The target is a thioredoxin family protein from Halothiobacillus sp.

Target sequence: MGNGFYPDEWANVELKHLMQGSTLKQQTMDELKAAHPALFVLFGGIHCGVCQVIKPKLETLLSKNFPDIAFVYFDCEQHPDICGQSRVFSLPTIRFFLEGQLSLEKSRVFSLKELAQDIDRLYRLWHQ

Starting nanobody, numbered sequentially along the chain: QVQLVESGGGLVRPGGSLRLSCAASGSTFSSYVMGWYRQAPGKQRELVARISLSGRINYADSVKGRFTISRDNAKNAVYLQMNSLKPEDTAVYYCNAFKLSNPDPEYWGQGTQVTVSS

All structures and effects on binding described here are computed predictions, not measurements.

## Step 1: Two charged residues

R56->L + D104->Q, in the nanobody's CDR2 and CDR3 loops respectively, is predicted to leave binding about the same. R56 hydrogen bonds to the backbone of target W126, whereas leucine only grazes target E99. Glutamine at 104 trades a salt bridge with target R121 for a hydrogen bond and still rests against target L125, which may soften the loss. The starting design remains the baseline.

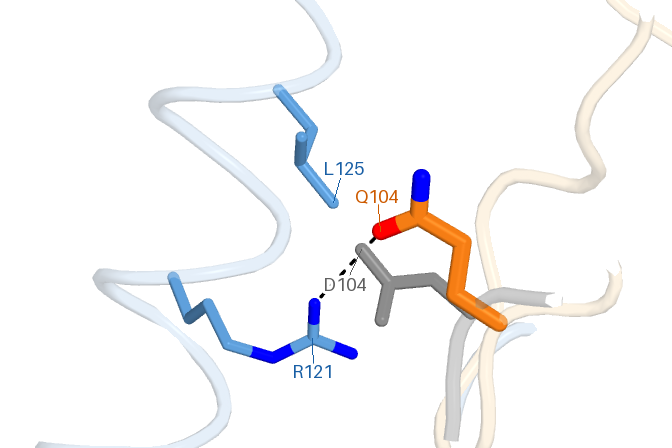
D104->Q beside target R121 and L125, with the old side chain in gray, the new one in orange and target residues in blue. These views use one predicted model apiece and draw its polar contacts as dashes; the text follows the consensus of the predictions, so the two can differ.

## Step 2: An aromatic ring in CDR3

K99->T + L100->F is predicted to strengthen binding. Phenylalanine keeps leucine's contacts with target L98, L125 and W126 and its backbone hydrogen bond to target S103. It also reaches target E99 and Q101, adding a backbone bond to the latter, while T99 only brushes that glutamine. Elsewhere, binder S31 and S101 gain backbone bonds to target Q101, as binder L53 and N102 lose hydrogen bonds.

The ring plausibly fills this hydrophobic patch more fully, though the two replacements cannot be separated. Both enter the baseline.

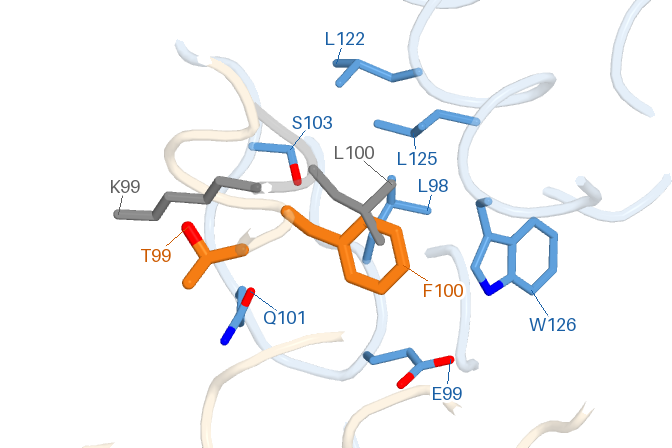
K99->T + L100->F among target residues including L98, Q101, L125 and W126.

## Step 3: Aliphatic side chains in two loops

With S54->L + P103->I, the nanobody is predicted to bind more tightly. In CDR3, proline touches only target L125, but isoleucine lies along R121, L122 and L125 of the target helix. In CDR2, leucine swaps serine's side-chain hydrogen bond to target E99 for packing and keeps the backbone bond.

Binder L53 and S101 also gain hydrogen bonds, and D104 forms a salt bridge with target R121, although binder R50 lets go of target Q128. Burying more nonpolar surface may explain the gain, and the pair carries forward.

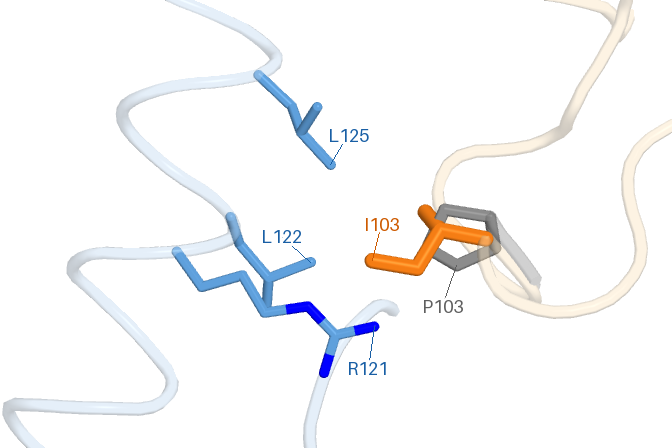
P103->I alongside target R121, L122 and L125.

## Step 4: Isoleucine at 56, methionine at 100

R56->I + F100->M is expected to hurt badly. In the baseline, both original residues touch target W126, and R56 also bonds to its backbone. The variant cannot be placed reliably on the target, so its contacts are unknown, but changing two partners of that tryptophan at once may be too costly. Neither replacement is kept.

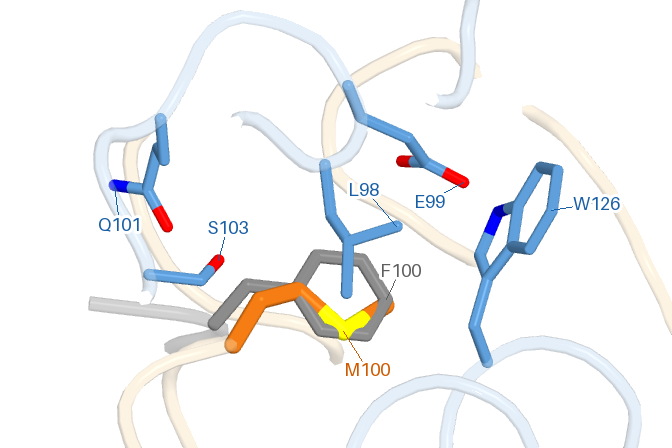
F100->M with target L98, E99, Q101, S103 and W126.

## Step 5: Larger residues in CDR1 and CDR2

S31->L + L54->Y is predicted to weaken binding sharply. Position 31 loses its backbone hydrogen bond to target Q101. Tyrosine finds new partners, bonding to the backbone of target K33 and G100 and leaning on target P37. Meanwhile, CDR3 loses the bond from S101 to target L102, and both I103 and D104 lose their hold on target R121. The new contacts may come at the price of a poorer overall fit, and the baseline stands.

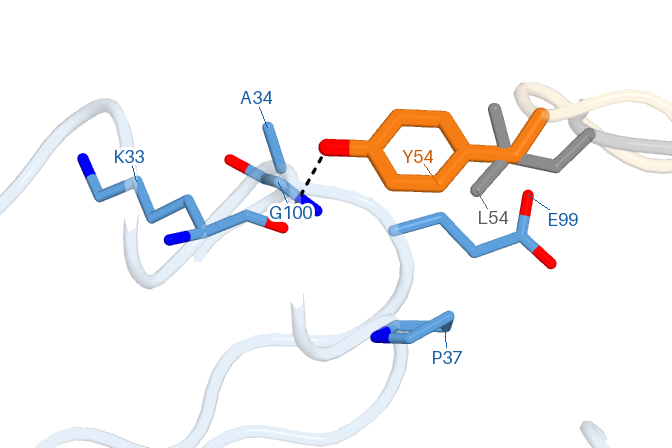
L54->Y near target K33, P37, E99 and G100.

## Step 6: Two conservative replacements

R56->K + T99->N is predicted to diminish binding. Lysine keeps the positive charge and the contact with target W126, but lacks arginine's hydrogen bond to that residue's backbone. Asparagine, like threonine, only skims target Q101. The missing bond is a tempting explanation, yet step 1 loses it with no net penalty, so the contacts leave the cause uncertain. The baseline is unchanged.

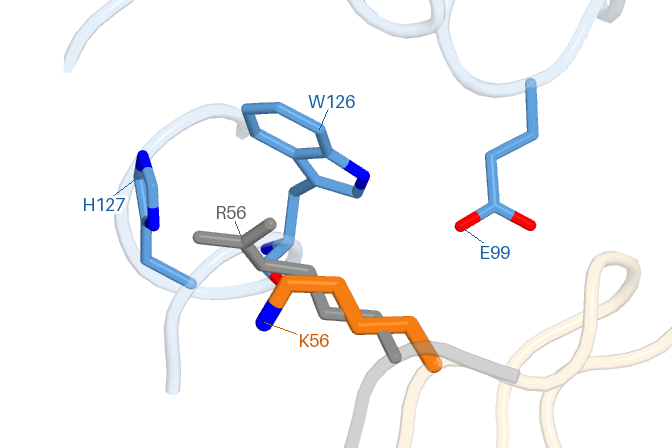
R56->K near target E99, W126 and H127.

## Step 7: Leucine and phenylalanine trade places

The L54->F + F100->L variant is predicted to bind far more weakly and is set aside. It removes the ring that sits against target L98 and W126 and adds one at the position beside target E99. No dependable model of the complex emerges. Since the starting design docks with leucine at 100, the bulk at 54 may well contribute.

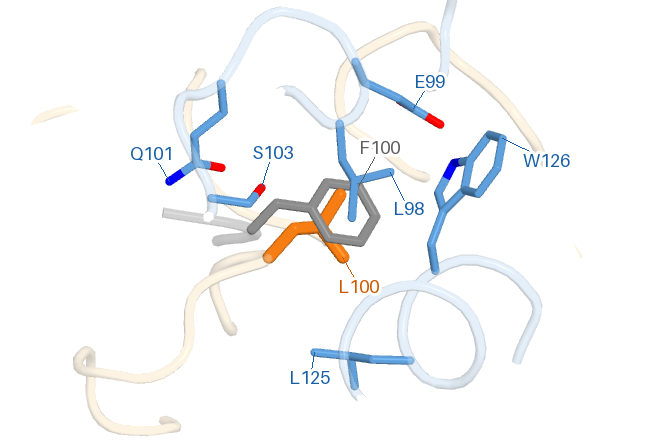
F100->L with target residues including L98, Q101, L125 and W126.

## Step 8: Branching at 50 and 101

R50->I + S101->T is expected to hurt. In CDR2, isoleucine exchanges a faint contact with target L125 for packing against target Q128. In CDR3, threonine loses serine's hydrogen bond to the backbone of target L102, and nearby I103 comes away from target R121, L122 and L125. The extra methyl group may displace the loop, though the replacement at 50 could also matter. Both are dropped.

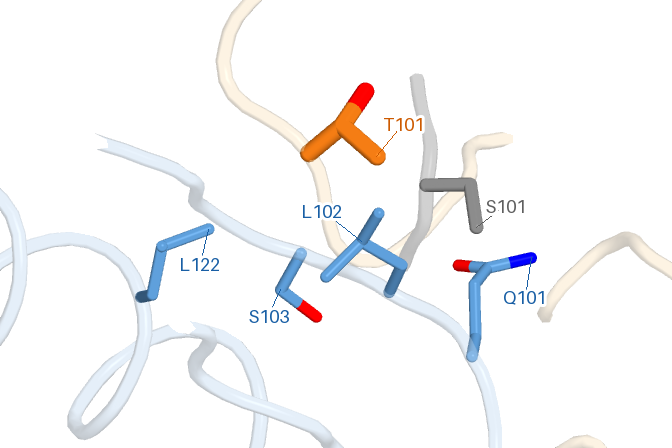
S101->T beside target Q101, L102, S103 and L122.

## Step 9: More hydrophobic bulk in CDR3

T99->L + I103->F is predicted to weaken binding. Leucine makes fuller contact with target Q101 than threonine does, but phenylalanine finds no stable partner where isoleucine lay along the helix. Binder S101 also loses its hydrogen bond, and D104 its salt bridge. A ring seems to be the wrong shape at 103, despite being hydrophobic, and the baseline stays.

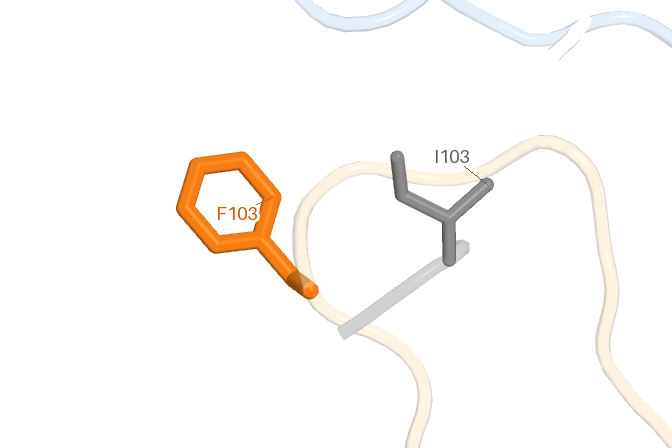
I103->F, with the old binder laid onto the new pose and no target residue close enough to draw.

## Step 10: Serine at 54, phenylalanine at 103

L54->S + I103->F is predicted to diminish binding greatly. Serine recovers its side-chain hydrogen bond to target E99, but F103 again lacks a lasting contact. The same S101 and D104 interactions disappear, now along with the bond from binder R56 to target W126. The repeated losses point toward F103, and the larger drop than in step 9 hints that leucine is useful at 54, although position 99 differs too. The pair is discarded.

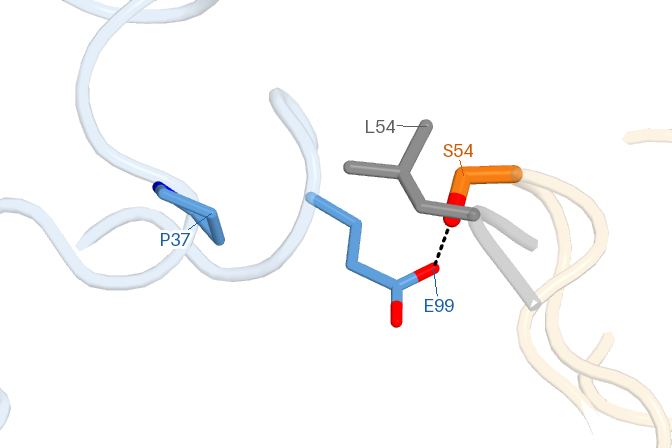
L54->S next to target P37 and E99.

## Step 11: Tryptophan at 50, isoleucine at 101

With R50->W + S101->I, the design is predicted to bind much more weakly. There is no trustworthy placement from which to read new contacts. Isoleucine has no hydroxyl to bond with the backbone of target L102, and tryptophan puts a large ring where arginine scarcely meets target L125. As in step 8, crowding at 101 is possible but unproven. The baseline holds.

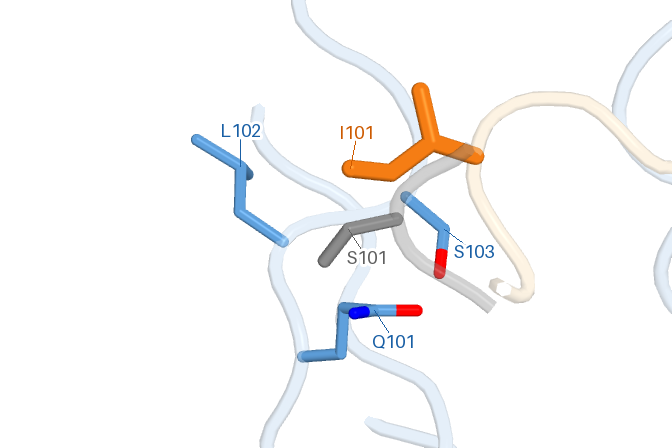
S101->I with target Q101, L102 and S103.

## Step 12: Neutral polar residues in CDR3

F100->N + D104->T is expected to hurt severely. Asparagine is a small, polar substitute for a ring nestled against target L98 and W126, and threonine cannot form a salt bridge with target R121. This reasoning rests on chemistry alone, because the variant's position on the target is uncertain. Neither replacement carries forward.

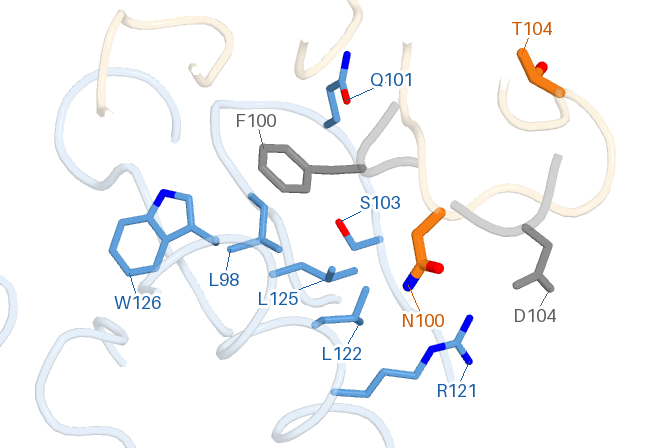
F100->N + D104->T laid onto the earlier design's pose, with target residues including L98, R121, L125 and W126.

## Step 13: Relocating a negative charge

L54->D + D104->G is predicted to weaken binding substantially, and again no convincing complex forms. Aspartate at 54 would put a negative charge beside target E99, where leucine packs in the baseline. Glycine at 104 removes the charged partner of target R121 and may loosen CDR3. Either could contribute, and the baseline is retained.

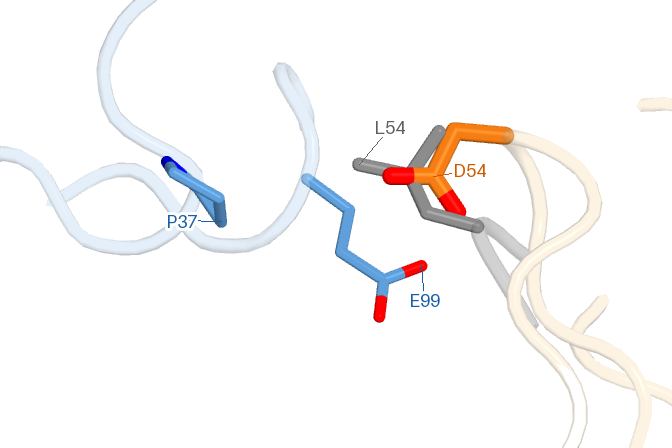
L54->D with target P37 and E99.

## Step 14: Threonine at 52, glutamate at 105

S52->T + P105->E is predicted to boost binding. In CDR2, threonine preserves serine's hydrogen bond to target E99 and adds packing against it, as its extra methyl group allows. Position 105 in CDR3 has no consistent target contact before or after. The visible gain is at 52, but removing a proline could alter the loop, so the credit remains open. Both replacements join the baseline.

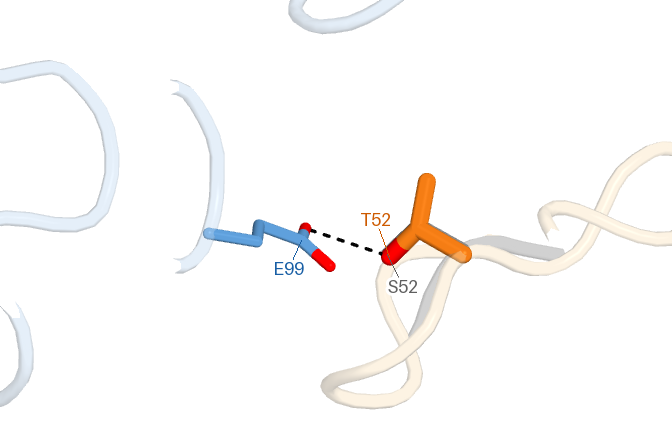
S52->T beside target E99.

## Step 15: Threonine and isoleucine trade places

T28->I + I57->T is expected to make little difference to binding. These positions lie in CDR1 and CDR2, but neither engages the target steadily with its old or new side chain, which fits the neutral result. The baseline from step 14 stays.

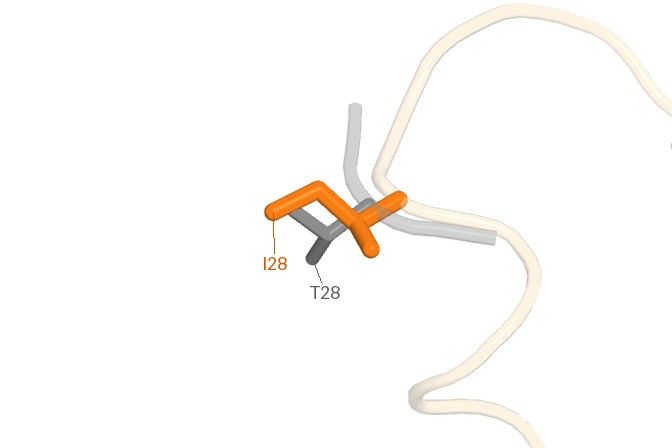
T28->I, with no target residue near enough to draw.

## Step 16: Glutamine at 56, leucine at 103

The R56->Q + I103->L variant is predicted to bind far more weakly. Glutamine keeps the hydrogen bond to the backbone of target W126 but no longer packs against that residue, while leucine still touches target R121, L122 and L125. Binder F100 loses its packing with target Q101, and D104 its salt bridge. These modest shifts do not fully explain so large a drop. The pair is not adopted.

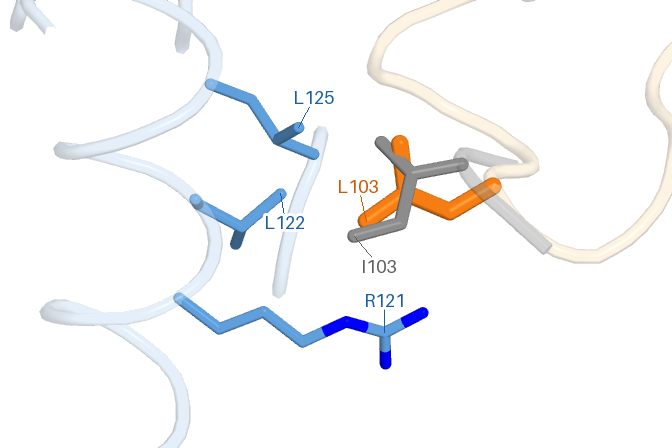
I103->L alongside target R121, L122 and L125.

## What this target wants

The best design comes from step 14 and carries S52->T + S54->L + K99->T + L100->F + P103->I + P105->E. It is predicted to bind much more tightly than the starting nanobody, with a confidently modelled interface.

Final sequence: QVQLVESGGGLVRPGGSLRLSCAASGSTFSSYVMGWYRQAPGKQRELVARITLLGRINYADSVKGRFTISRDNAKNAVYLQMNSLKPEDTAVYYCNAFTFSNIDEEYWGQGTQVTVSS

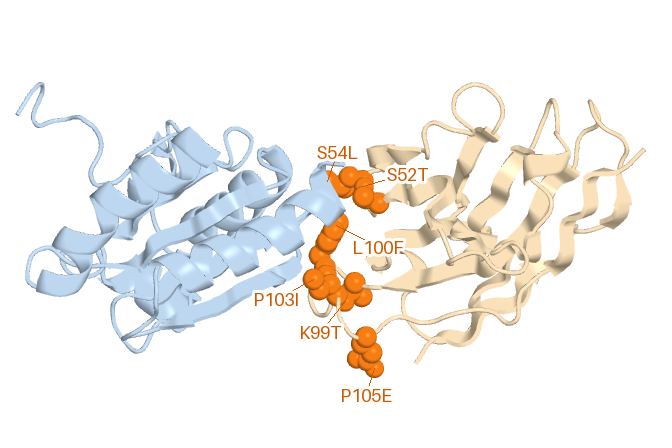
The final complex, with the target in pale blue, the binder in pale orange and side chains that differ from the start as orange spheres.

The predictions favor a CDR3 that bridges the target's strands and terminal helix. That means an aromatic F100 against target L98, Q101 and W126, a small S101 whose hydroxyl bonds to the backbone of target L102, and a branched I103 along target R121, L122 and L125. An acidic D104 pairs with target R121, although glutamine is tolerated there in step 1.

In CDR2, they favor surrounding target E99 with the hydroxyl of T52, the backbones of L53 and L54, and aliphatic packing from L54. A long arginine at 56 both bonds to and rests against target W126.

The predictions disfavor designs that give up the ring at 100, enlarge 101, put phenylalanine or even leucine at 103, or place an aromatic or acidic residue at 54. Every replacement comes paired with another, so these preferences are inferences. Together they suggest adding hydrophobic surface only where its shape preserves the surrounding hydrogen bonds and packing.